A binder for this site must cover a helical surface of mixed chemistry, where nonpolar side chains and exposed glycines lie among charged and amide groups. Burying the first kind is generally favorable, whereas the second needs new partners for any water it loses. The target is a TetR/AcrR family transcriptional regulator from Bacillota, and the binder is a 63-residue minibinder.

Target sequence: MKQSDVQKKILDTVVTAMQENQNIEKLTNRQIAERAGVNSALINYYFKSKENLLLEAVNICMGNLFEDIIQRTSTEADPLRRLKEMIQGIVSLGYKHYPLVKISILNELSDGGIGTNKMIQPILKEIFQTEKSEYELKLIAAQLLLPLQVIFLNADSYQNYLQKDLKSVEEEQEMLVETIFKNLSLVQ

Starting binder sequence: SVLALLRELAEEGDRTGDYSPFDAVASKVSLSELYSAAYIARNYYGDEDLADAIEDYLERVRS

Predicted starting complex, target first:
Amino acid sequence: MKQSDVQKKILDTVVTAMQENQNIEKLTNRQIAERAGVNSALINYYFKSKENLLLEAVNICMGNLFEDIIQRTSTEADPLRRLKEMIQGIVSLGYKHYPLVKISILNELSDGGIGTNKMIQPILKEIFQTEKSEYELKLIAAQLLLPLQVIFLNADSYQNYLQKDLKSVEEEQEMLVETIFKNLSLVQ
Amino acid sequence: SVLALLRELAEEGDRTGDYSPFDAVASKVSLSELYSAAYIARNYYGDEDLADAIEDYLERVRS
Repeated sequence: MKQSDVQKKILDTVVTAMQENQNIEKLTNRQIAERAGVNSALINYYFKSKENLLLEAVNICMGNLFEDIIQRTSTEADPLRRLKEMIQGIVSLGYKHYPLVKISILNELSDGGIGTNKMIQPILKEIFQTEKSEYELKLIAAQLLLPLQVIFLNADSYQNYLQKDLKSVEEEQEMLVETIFKNLSLVQ
Repeated sequence: SVLALLRELAEEGDRTGDYSPFDAVASKVSLSELYSAAYIARNYYGDEDLADAIEDYLERVRS
């Protein structure tokens, strides 16, 4: 194996710390290197900065969350319930890991912003079958996801505006999702 | 995880030139899940080789 093994050891160390709910922003390069069993100079050598290391680690954590959420929702036979559970799970995990997920969402939006839309397209097609055109399904995906993303990125402002404690109260996160589904006529 | 297994089999295929084990596992996964897996591999894991392997499989079965 190659130089990528050292990079992986460093990344796995930070990912593990995130999964254990440690405050990764307070870890120093020395602390990360000690846990990874590498020289601390290698962190800047491979990642250029601690900030880049944290960003790559956040992306891995978010990928794991998406993968885990998709697997959990695949057992529900009703496609509308499956979509709602997926979206509620994403929102809940997002507020639970707020600083990490905020970076990931900003990066997706900067890179065109349609990745998550594409992942939910098959479920939307299953719900609406022939009732909606492909164009309409793509807009429904955007109308579902963009408000949730914007509210999440601006949580302090929207908590005040909506008079809700979205960062701390899961029932209010669930109410937010439920209300958006209802407003889009994603109800049975 | 199916993505972890596909990653391992793609790496094995790169070493041996034989992707039959990769294709066997991929064939048991829905096309929409494979599309999502390629997206996650490329954009969250930064694994271009895995994403390419999945996308190459998707092209092979689409015809």

All structures and outcomes here are computed, and none has been measured in the laboratory. Each candidate is made from, and compared with, the parent sequence, meaning the best design up to that point.

## Candidate 1: Y39W and I40T

Together, Y39W and I40T are predicted to weaken binding. In helix 3 of the parent sequence, Tyr39 lies against the target's Gly115 and Met119, and Ile40 against Gly63, Phe66 and Met119. The mutant cannot be placed reliably on the target. A bulkier ring or a polar threonine could disturb this nonpolar fit, but their effects cannot be separated.

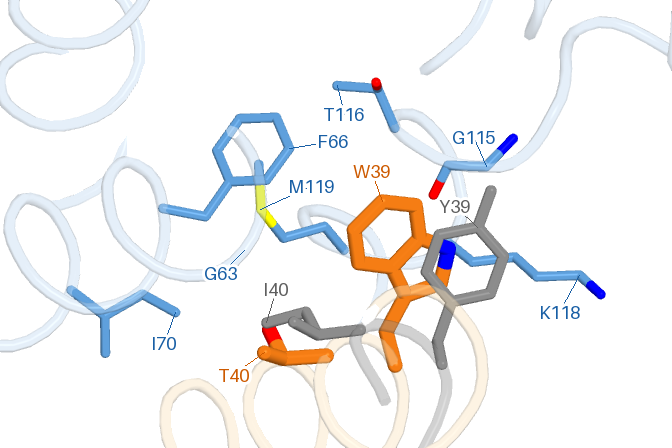
Y39W and I40T near target Gly63, Phe66, Gly115 and Met119, with old side chains in gray, new ones in orange and target residues in blue. Here and below, any dashes link polar atoms that lie close in one sampled model; a bond that most other predictions lack is treated as absent in the text.

## Candidate 2: Y35D

Predicted affinity rises with Y35D, which enters the parent sequence. Neither tyrosine nor aspartate keeps a consistent contact with the target from this helix 3 position, so the contacts leave the gain unexplained.

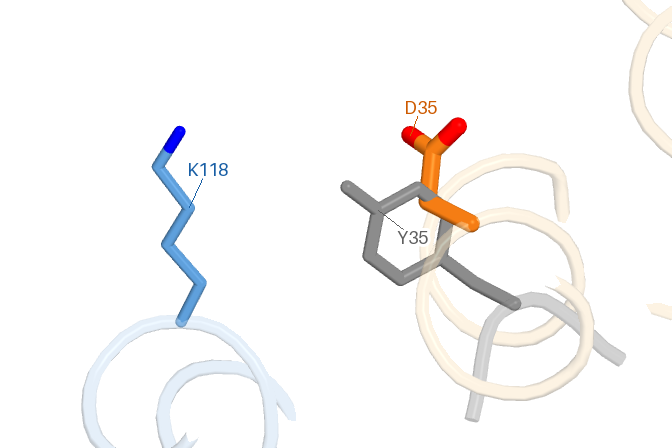
Y35D with target Lys118.

## Candidate 3: V2K and Y45F

V2K with Y45F leaves predicted affinity about level, and neither is kept. Binder residue 2, in helix 1, only grazes the target in either form. Phe45 in helix 3 preserves the tyrosine's packing against target Ile60, Gly63 and Asn64 but loses its hydrogen bonds to Gly63, Asn64 and Glu67. The binder also shifts, trading some other contacts for new ones between its Ser32 and target Ile123 and Glu126, which may compensate.

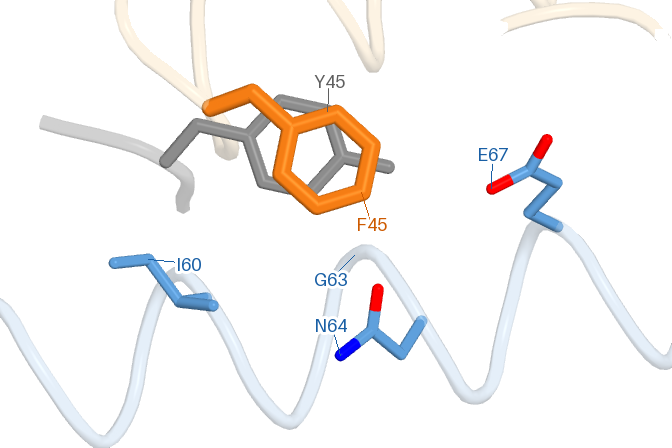
Y45F with target Ile60, Gly63, Asn64 and Glu67.

## Candidate 4: E33D

The calculation is indifferent to E33D, so the parent sequence stands. This acidic helix 3 side chain still reaches target Ile70 when shortened by a methylene group.

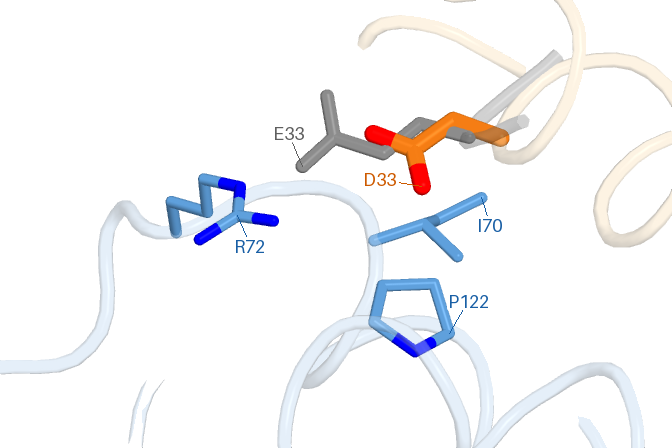
E33D with target Ile70, Arg72 and Pro122.

## Candidate 5: Y44L

Y44L comes out behind in the prediction. In helix 3, the binder's Tyr44 covers target Asn59, Met62, Gly63 and Phe66 and hydrogen-bonds to Glu108. Leucine retains Asn59 and Gly63 and adds Met119, but gives up the rest. New hydrogen bonds from binder Ser1 and Ser36 apparently do not make up for the missing phenol.

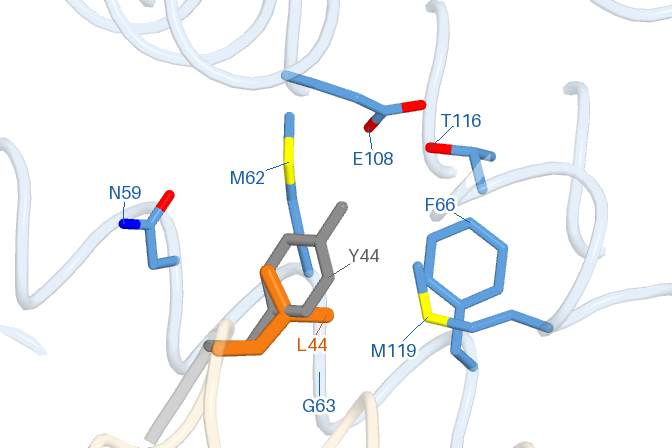
Y44L with target Asn59, Met62, Phe66, Glu108 and Met119.

## Candidate 6: Y44S

With Y44S, predicted affinity falls sharply. No dependable binding geometry emerges. Serine keeps a hydroxyl but is probably far too short to fill the space beside target Met62 and Phe66.

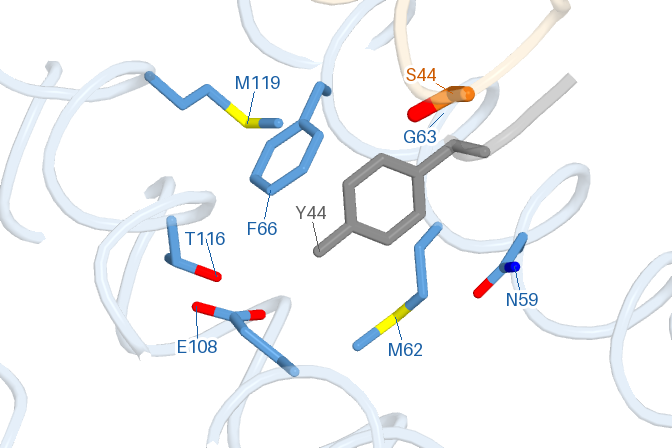
Y44S with target Met62, Gly63, Phe66 and Glu108.

## Candidate 7: L3R and Y44T

The combination of L3R and Y44T is strongly disfavored by the calculation. Binder Leu3, in helix 1, originally rests against target Glu67. Arginine could in principle pair with that acid, but the complex is too uncertain to tell. Loss of the Tyr44 ring is a plausible cause, though this pair does not isolate it.

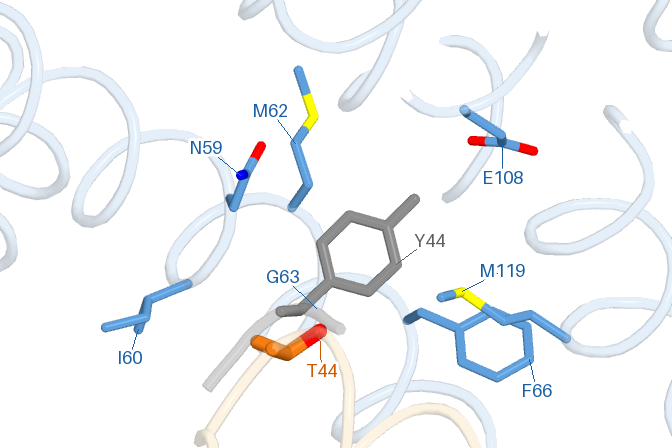
Y44T, from the double mutant, with target Asn59, Met62, Phe66 and Glu108.

## Candidate 8: L3K

Predicted affinity decreases with L3K. Lysine stays against target Glu67 and even adds a salt bridge to it. An exposed ion pair often barely repays the cost of shedding water, and here it may be worth less than leucine's branched, nonpolar bulk.

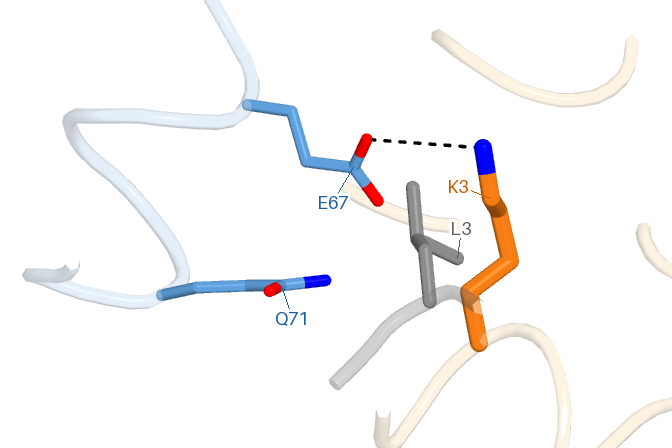
L3K with target Glu67 and Gln71.

## Candidate 9: I40V and Y44Q

I40V with Y44Q comes out far behind in the prediction, and the binder's position becomes uncertain. Both original residues touch target Gly63 and Phe66. Trimming one and replacing the other with a flexible amide may uncover that shared patch, although each mutation's share is unknown.

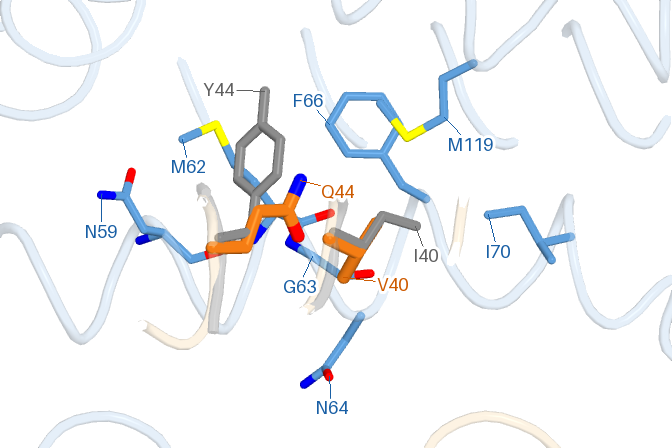
I40V and Y44Q laid onto the earlier design's pose, with target Met62, Gly63, Phe66 and Met119.

## Candidate 10: Y44T

Y44T alone is predicted to weaken binding greatly. Again the complex is poorly defined, so threonine suffices for a large loss without L3R. Since leucine costs less than serine or threonine, this position appears to reward nonpolar surface, with tyrosine the best of those tried.

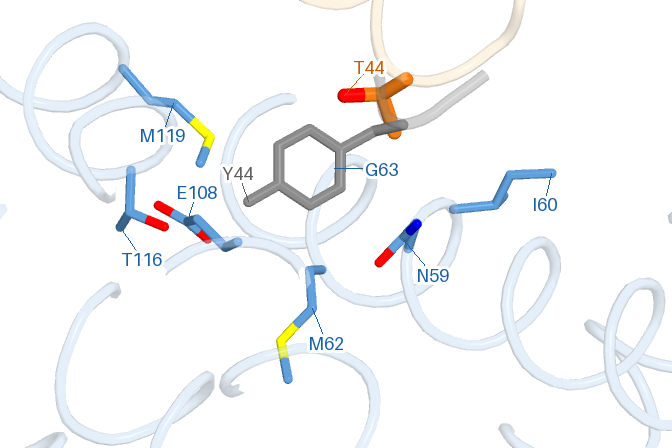
Y44T with target Asn59, Met62, Gly63 and Glu108.

## Candidate 11: L3A

L3A brings a steep fall in predicted affinity, and the parent sequence still carries only Y35D. Alanine touches target Glu67 as leucine does, so the contacts do not account for the loss. Bulk here may help seat helix 1, which would also fit the milder penalty for lysine.

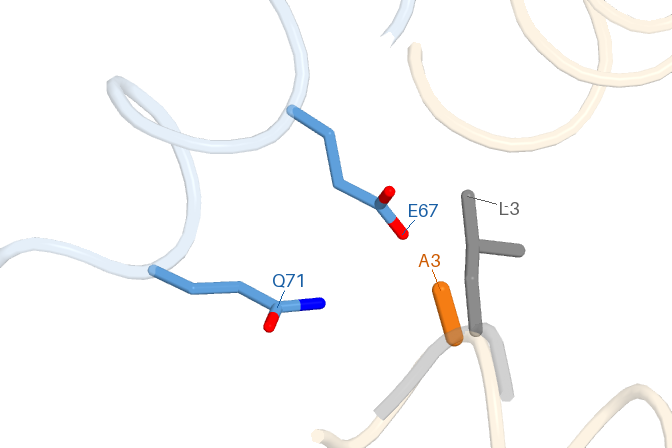
L3A with target Glu67 and Gln71.

## Candidate 12: A37L

A37L is favored by the calculation and is carried forward. In helix 3, alanine just brushes target Ile70, and leucine lightly touches both Ile70 and Glu67. Elsewhere, binder Ser32 gains a hydrogen bond to target Glu126 and binder Glu33 reaches Ser74, while Ser36 loses its packing against Met119 and Tyr44 its bond to Glu108. The benefit may therefore come from a reseating of the helix.

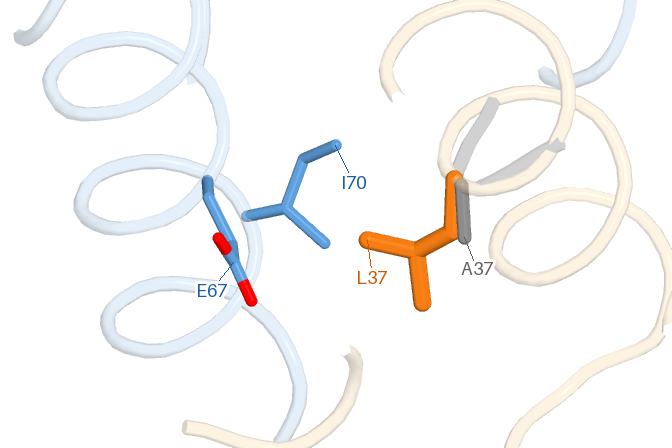
A37L with target Glu67 and Ile70, the old binder laid onto the new pose.

## Candidate 13: V29Y and E33D

Predicted affinity increases with V29Y and E33D, and both join the parent sequence. Tyr29, in a binder loop, lies against target Ser74, whereas valine has no lasting contact. Asp33 leaves Ser74 but keeps the glutamate's contact with Ile70 and salt bridge to Arg82. Binder Ser30 and the Val2 backbone gain hydrogen bonds to target Arg82 and Glu67, respectively. The earlier neutrality of E33D points to the tyrosine, but that comparison uses a different parent sequence.

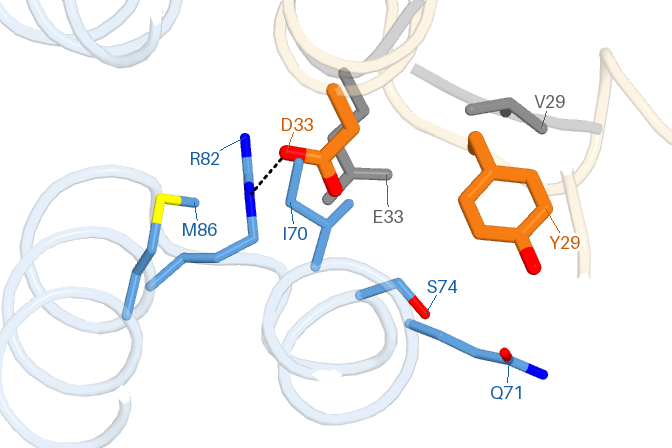
V29Y and E33D with target Ile70, Gln71, Ser74 and Arg82.

## Candidate 14: S36T and L37M

S36T with L37M makes no clear difference to predicted affinity, and the pair is set aside. In helix 3, Thr36 keeps serine's hydrogen bond to the target's Met119 backbone and adds packing against Ile70 and Met119. Met37 meets Ile70 as leucine does. Both mutations conserve side-chain character, which probably explains the tolerance.

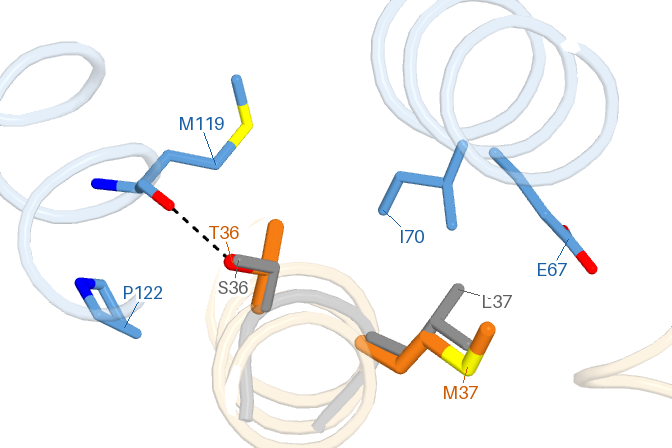
S36T and L37M with target Glu67, Ile70, Met119 and Pro122.

## Candidate 15: S30T and L37Q

The calculation strongly disfavors S30T with L37Q, and neither is retained. In the binder's loop, Thr30 loses serine's hydrogen bond to target Arg82, while Gln37 only skims the Ile70 that leucine covers. Binder Val2 and Tyr29 also lose their packing. A polar amide may suit Ile70 poorly, but either mutation could be responsible.

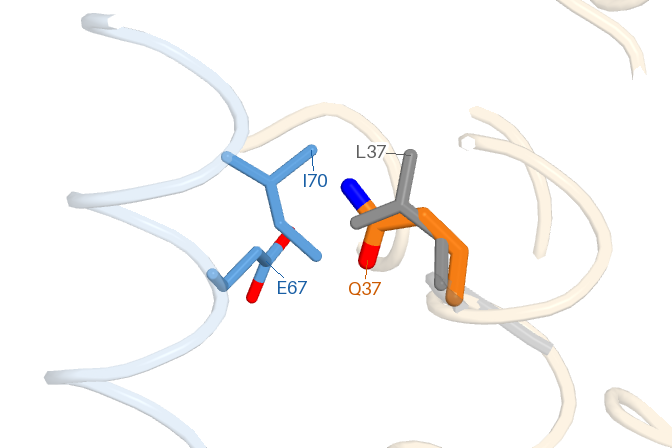
L37Q with target Glu67 and Ile70.

## The resulting interface

Candidate 13 is the best overall. Carrying V29Y, E33D, Y35D and A37L, it comes out far ahead of the start in the prediction, with a confidently modelled interface.

Final binder sequence: SVLALLRELAEEGDRTGDYSPFDAVASKYSLSDLDSLAYIARNYYGDEDLADAIEDYLERVRS

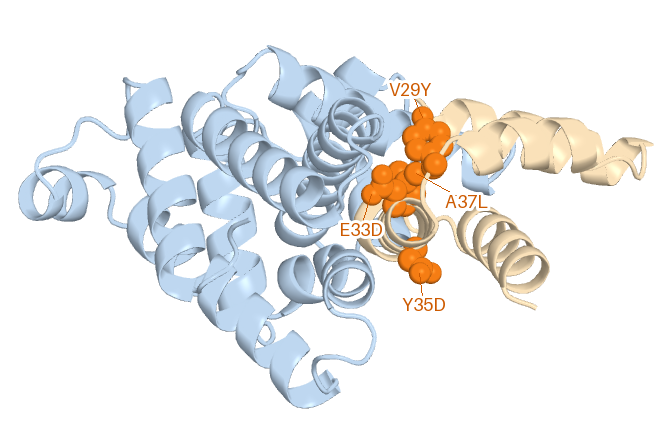
The final complex, with the target in pale blue, the binder in pale orange and side chains that differ from the start as orange spheres.

The predictions favor a binder whose helix 3 lays large side chains across the target's Gly63, Phe66 and Met119. Tyr44 is the clearest requirement, apparently for its ring, since its bond to Glu108 is absent from the final model. Tyr39 and Ile40 are supported as a pair, and position 45 seems to accept either tyrosine or phenylalanine. Beside target Ile70, position 37 suits leucine or methionine, and position 36 can use serine or threonine to bond to the Met119 backbone.

Around this core, the predictions favor binder Leu3 against target Glu67, Tyr29 against Ser74, and Ser30 and an acidic residue 33 facing Arg82. Aspartate is preferred to tyrosine at position 35, which ends up against target Pro122. The changes to avoid are smaller or nonaromatic residues at 44, alanine or lysine at 3 and, on the weaker evidence of double mutants, polar residues at 37 and 40.